Target, a lipocalin/cytosolic fatty-acid binding domain protein from Cucujiformia: MVLIEGKYAHQKSENLDEYFKANGVPYIPRKMMCSTNPTVEISKSGDKWTITTTTMFRTVAYTFKLGEGYEEHMPGTVLKSTTTLEGDKLITVCVAPNGSETVRTYSFSDEGMILTYKHKESQQEAIRHFKRL

Starting antibody Fv: VH: DVQLQESGPSLVKPSQTLSLTCSVTGDSVDENIWSWIRKFPGNRLEYMGFVLKDGETKYNPSLKSRISITRDTSKNQYYLDLNSVTTEDTATYYCANLEGDYWGQGTLVTVSA VL: DIVLTQSPATLSVTPGNSVSLSCRASQSVYENLHWYQQKSHESPRLLIKYADERISGIPSRFSGSGSGTDFTLSINSVETEDFGMYFCQQLLTLPITFGGGTKLEIK

Predicted structure:
Amino acid sequence: MVLIEGKYAHQKSENLDEYFKANGVPYIPRKMMCSTNPTVEISKSGDKWTITTTTMFRTVAYTFKLGEGYEEHMPGTVLKSTTTLEGDKLITVCVAPNGSETVRTYSFSDEGMILTYKHKESQQEAIRHFKRL
Amino acid sequence: DVQLQESGPSLVKPSQTLSLTCSVTGDSVDENIWSWIRKFPGNRLEYMGFVLKDGETKYNPSLKSRISITRDTSKNQYYLDLNSVTTEDTATYYCANLEGDYWGQGTLVTVSA
Amino acid sequence: DIVLTQSPATLSVTPGNSVSLSCRASQSVYENLHWYQQKSHESPRLLIKYADERISGIPSRFSGSGSGTDFTLSINSVETEDFGMYFCQQLLTLPITFGGGTKLEIK
């Protein structure tokens, strides 16, 4: 069984700029998001999960129960998000006000975490690689 | 602790190129997004442009044919060149990171004959 | 260009009183608005990022609110060190723009 809770430090990314562009992220926030090396902390208290992302610019945290909707505030939009646990992966489905859908998949190993992004309409995908701290 | 310091001439003649240096300590110049901002007499701030971590630059369209922002990772510095200056370019020039957490102390540059 | 209109241009206040400074954007910037303080002969100092996130080390008497086009910087119980210029800045689109500023001065 792979440990999900912990801290993860960004190592590298692939195709982030094209992914965020396809999502309609404005130029400035897009370049800032692509240039960061976030730290992600995943924790659980009772039935609530918290995912905290820290960059040199900002710390953002979301607390949620699996299967229950919550809001994610993105540059230029607010997403309705739901996170589920499927096997040992966390999967977050985000729906924008215009109905467009994105999916983030957190895959865990002893070495770290891979965060995969998919924008369903455009089929653009991106990846961030993290090491376990 | 990150610190920024501007250096360069305080007086430039019209039609010349204004060249400024920002020295960065406490961070690597290729690990942040660095910018130049100026404040005119009368307290008007203008964002001039920035350089991304990969070296790509973006400039205020009002300056686009006159401005160049470059950097030197070995010296941990980045630079402003503003061509063909006029008296309207008289301002205090600041280096800063894009998010605005870190600012230099500012340097007044006067453009006059 | 996104124009940021700050009002009032000058705000006179007696220390101990509370004030609110307004910044209005010509189009929505969502939460992508920062507030700076600049005292005479000093560099700008970031107070609030993303409309309402106070920077570490900034006194709790400073707070930000708003989204979209209308933003407010509030200073509860103004202190003498608070006098100076206040600027808003949007970081949503190019070119990055600043408001014209509000001067906070002693009454």

The site comprised the target's helical residues Y27, I28, P29, K31, M32 and S35, strand residues R58, H73, T77 and V78, and loop residues P26, M56, F57, P75 and G76. Antibody residues are marked HC (heavy chain) or LC (light chain), and numbering is sequential along each chain. All structures and outcomes here were computed, and none was tested experimentally. Each mutant was built on and compared with the reference, meaning the best design so far.

HC L52K was predicted to bind far worse than the starting design. The CDR-H2 leucine had rested against target K31, and with lysine there the complex could not be modelled reliably. A plausible reason is that a nonpolar contact with the stem of K31 was exchanged for a positive charge beside another positive charge.

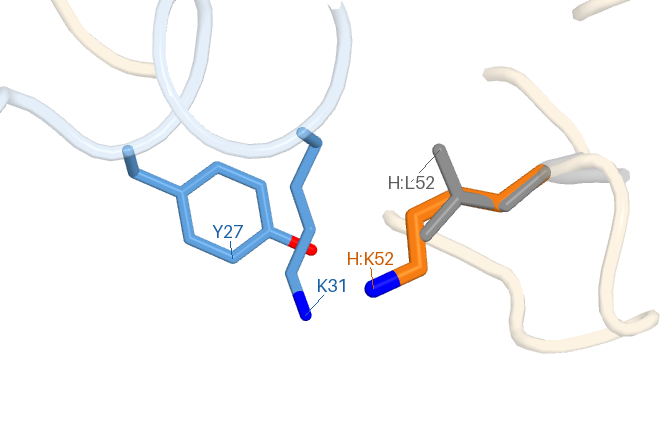
HC L52K overlaid on the earlier pose near target Y27 and K31, with the old side chain gray, the new one orange and target residues blue. In every panel, a dashed line is a polar contact in that particular model; the text counts only contacts that most of the models share.

HC F50K lowered predicted affinity sharply. This CDR-H2 phenylalanine had packed against target Y27 and I28, whereas the mutant had no dependable binding mode. Lysine probably made a poor substitute because it lacks a broad nonpolar face and its charge is costly to bury.

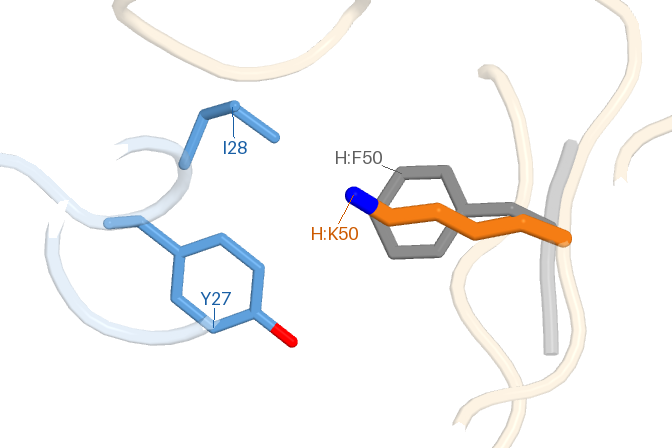
HC F50K overlaid on the earlier pose, with target Y27 and I28.

With HC I33T + LC Y50D, the modelled interface deteriorated. In CDR-H1, isoleucine had contacted target M32, but threonine only grazed target S35. In CDR-L2, tyrosine had lain against target R58, which aspartate hardly reached despite its complementary charge. Both mutations shrank a side chain and gave up packing, so either could have been responsible.

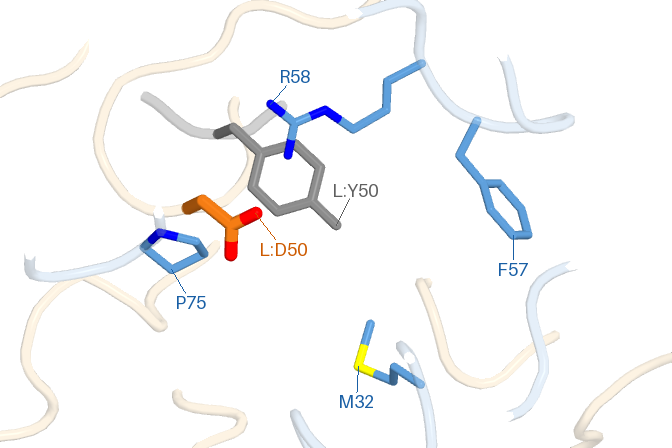
LC Y50D with target M32, F57, R58 and P75.

HC I33F increased predicted affinity and became the reference. Where isoleucine had touched only target M32, phenylalanine spread across K31, M32, S35 and F57, suggesting that there had been room for a larger hydrophobic group. Contacts also appeared farther away: LC E31 with target H73, LC L91 with target I28, and LC L92 with target P75.

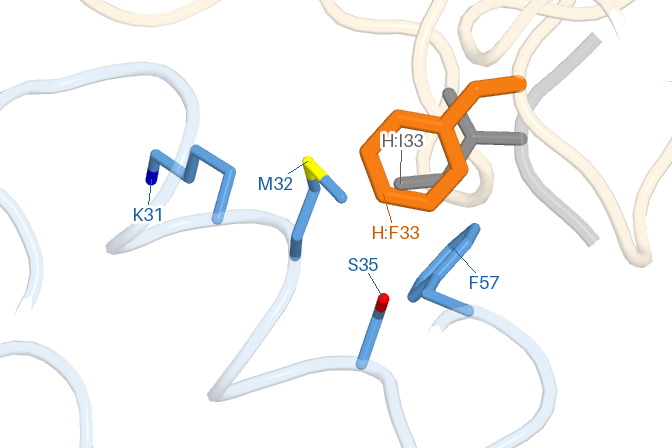
HC I33F with target K31, M32, S35 and F57.

HC E56V + LC Y50E was predicted to be very harmful. In the reference, HC E56 of CDR-H2 formed a salt bridge with target K31 and both packed against and hydrogen-bonded to target Y27, while LC Y50 covered target R58. Valine can make neither polar interaction, and glutamate lacks the tyrosine's ring. No trustworthy pose emerged, and the two effects could not be separated.

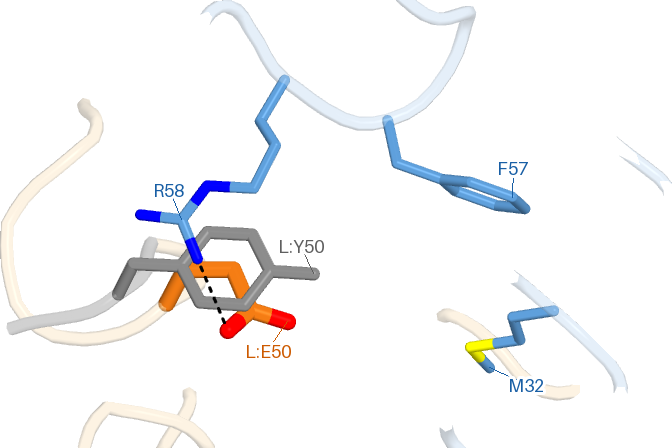
LC Y50E with target M32, F57 and R58.

LC Y30F + LC T93Y improved the modelled interface, and both mutations were carried forward with HC I33F. In CDR-L1, phenylalanine kept the tyrosine's packing on target G76 and T77 but lost its hydrogen bond to the G76 backbone. In CDR-L3, threonine had made no consistent contact, whereas tyrosine reached target P26. LC L92 also picked up target G76, while HC F33 lost target F57. Aromatic rings often sit well against proline, which makes the P26 contact an appealing explanation, but neither mutation was tried alone.

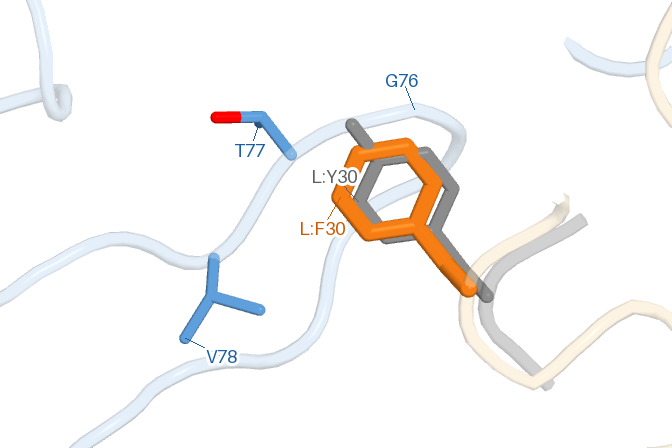
LC Y30F with target G76, T77 and V78.

Predicted affinity fell steeply with LC F30V + LC L92Y. The smaller valine held on to target G76 but no longer reached T77. In CDR-L3, leucine had touched target P26, P75 and G76, while tyrosine touched P26 and P29. HC F50 also lost target I28. Both mutations thus drew contact away from the target's P75 to T77 stretch, which may explain the drop.

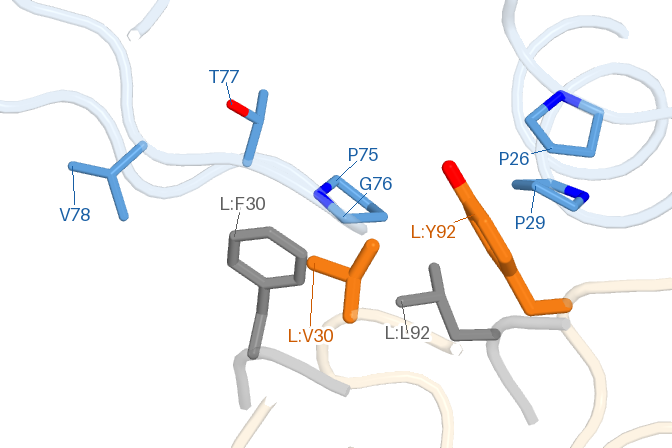
LC F30V + LC L92Y with target P26, P29, P75, G76, T77 and V78.

HC K53Y was predicted to bind worse. The CDR-H2 lysine had donated a hydrogen bond to the backbone of target S35, and tyrosine merely packed against that residue. New contacts of HC F33 with target F57 and LC L92 with target P29 did not compensate. The lost bond may have contributed, or the bulky ring may simply have suited this spot poorly.

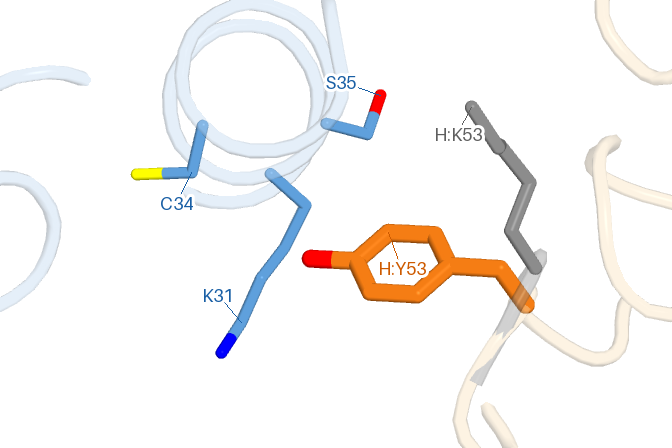
HC K53Y with target K31, C34 and S35.

LC N32Y was predicted to be harmless, but no better, and was not kept. The CDR-L1 asparagine had no stable target contact, and tyrosine reached target P75. LC F30 gained target V78, while LC L92 traded target G76 for P29. Here, adding a ring beside a proline brought no net benefit.

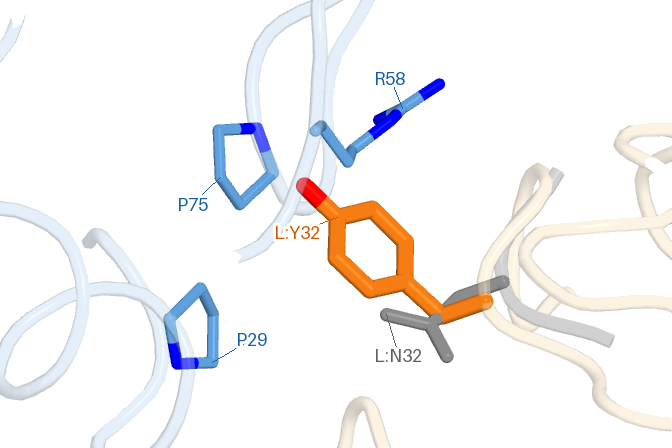
LC N32Y with target P29, R58 and P75.

HC K58R left predicted affinity essentially unchanged, so the reference stood. Lysine and arginine at this CDR-H2 position both packed on target Y27, as might be expected of long, positively charged side chains beside an aromatic ring. LC L92 again picked up target P29.

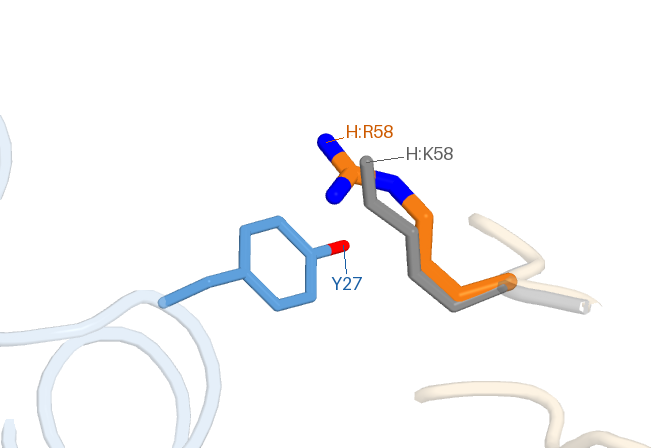
HC K58R with target Y27.

The modelled interface deteriorated with HC K58V + LC Y50Q. Valine still touched target Y27, but HC F50 lost its packing on that residue and HC E56 lost its hydrogen bond to it. HC F33 shifted from target K31 toward M56 and F57, and HC N32 also met M56. Glutamine at LC 50 gave up the contact with target R58. Either the looser hold on Y27 or the missing tyrosine could account for the result.

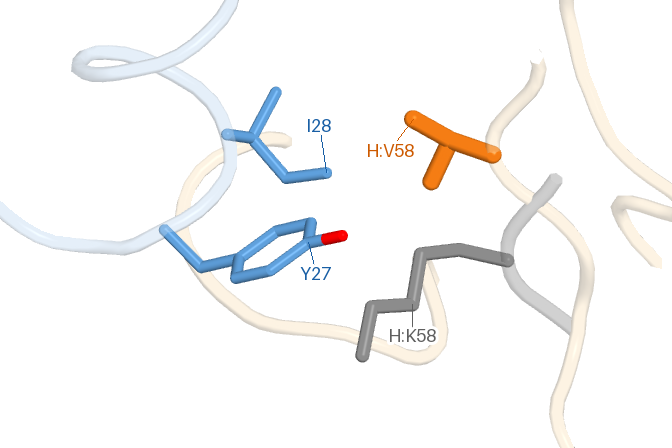
HC K58V with target Y27 and I28.

LC L91I made no real difference to predicted binding and was set aside. The CDR-L3 leucine had packed on target I28, which isoleucine only brushed. HC F50 also lost I28, while HC F33 gained target F57 and LC L92 gained target P29. These small gains and losses may have cancelled out.

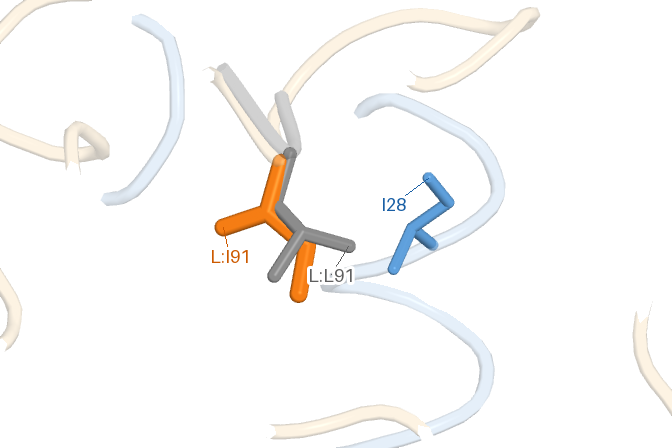
LC L91I with target I28.

HC F50E was predicted to bind much worse. The ring that had covered target Y27 and I28 was gone, and the complex could no longer be placed with confidence. Since lysine had fared similarly, the likely problem was exchanging a large hydrophobic group for a charge of either sign.

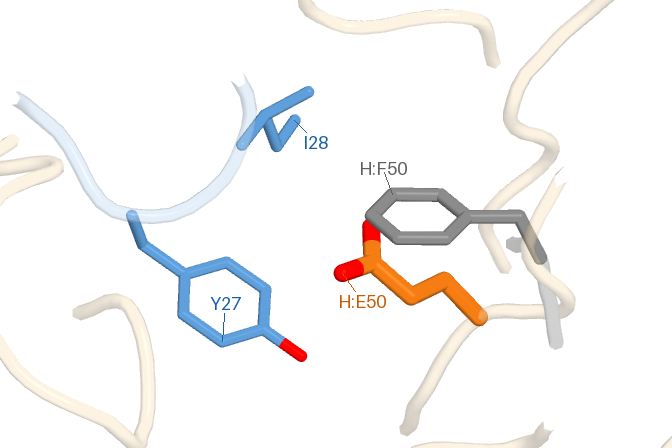
HC F50E with target Y27 and I28.

LC L92F decreased predicted affinity. Phenylalanine kept the leucine's contacts with target P26, P75 and G76 and added P29, but HC F50 lost target I28 and LC F30 lost target T77. The earlier mutant with tyrosine here had lost the same contacts, so a ring at LC 92 may disturb how the rest of the antibody sits.

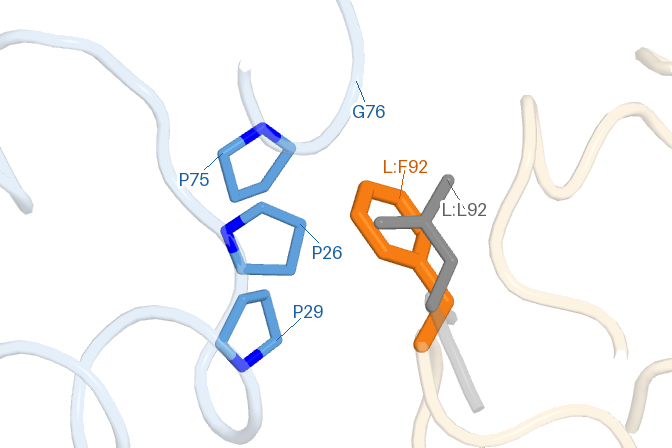
LC L92F with target P26, P29, P75 and G76.

HC E99M was predicted to be helpful and joined the reference. Glutamate and methionine at this CDR-H3 position both packed against target M32 and F57, so the gain probably came from chemistry: a flexible, nonpolar side chain suits those neighbors better than a carboxylate that prefers water. LC L92 gained target P29 too, but that had also happened in mutants that did not improve.

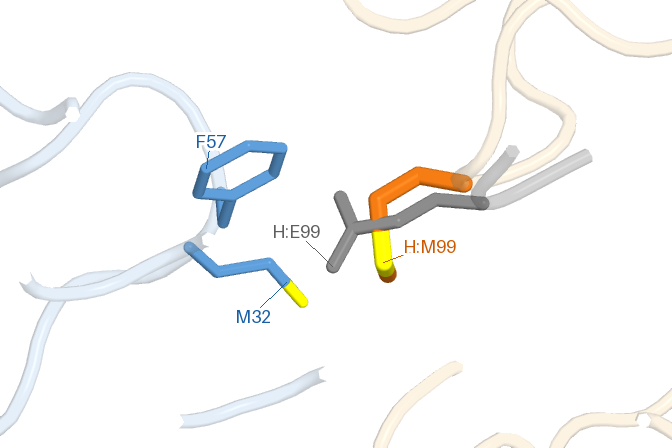
HC E99M with target M32 and F57.

HC K53P + LC F30Y was predicted to bind about as well as the reference and was not adopted. Proline lost the lysine's hydrogen bond to the target S35 backbone and made only glancing contact there. Tyrosine kept the packing on target G76 and T77 and restored the hydrogen bond to the G76 backbone. The effects may have offset each other, or both may have been small. Either way, the bond to S35 was dispensable in this combination.

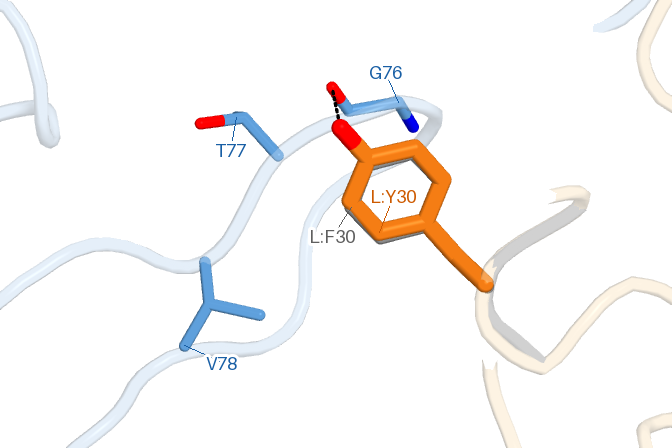
LC F30Y with target G76, T77 and V78.

The best design overall carried HC I33F + HC E99M + LC Y30F + LC T93Y. It had a confidently modelled interface and was predicted to bind far better than the starting antibody.

Final sequences: VH: DVQLQESGPSLVKPSQTLSLTCSVTGDSVDENFWSWIRKFPGNRLEYMGFVLKDGETKYNPSLKSRISITRDTSKNQYYLDLNSVTTEDTATYYCANLMGDYWGQGTLVTVSA VL: DIVLTQSPATLSVTPGNSVSLSCRASQSVFENLHWYQQKSHESPRLLIKYADERISGIPSRFSGSGSGTDFTLSINSVETEDFGMYFCQQLLYLPITFGGGTKLEIK

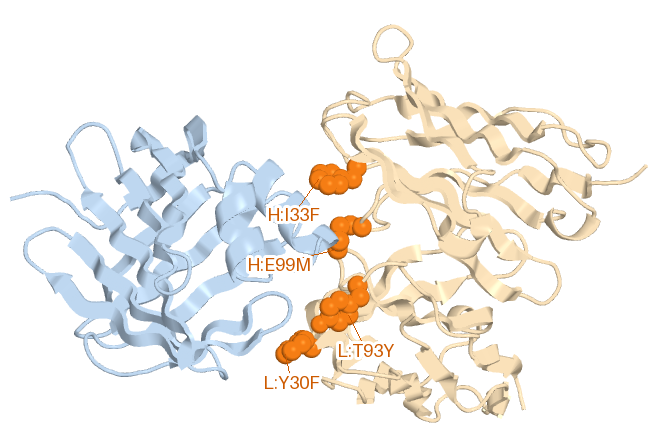
The whole final complex, with the target pale blue, the antibody pale orange and side chains that differ from the start as orange spheres.

For this target, the predictions favored hydrophobic coverage of the helical face. That meant phenylalanine at HC 33 and methionine at HC 99 over target M32 and F57, phenylalanine at HC 50 over target Y27 and I28, and leucine at HC 52 against target K31. Lysine and arginine served equally well at HC 58 beside target Y27. Around target P26 and P75 to T77, they favored leucine at LC 92 and an aromatic ring at LC 30, with tyrosine at LC 93 supported only as part of a pair.

The best model also retained salt bridges from HC E56 to target K31 and LC E53 to target R58, along with LC Y50 against R58, though none was tested in isolation. Every mutant that replaced LC Y50 was predicted to be worse, even those offering an acidic partner for the arginine. The predictions argued most strongly against a charge at HC 50 or lysine at HC 52, and also against an aromatic ring at LC 92 or tyrosine at HC 53. Extra bulk was favored where it appeared to fill available space, as at HC 33, and disfavored where it seemed to cost neighboring residues their contacts.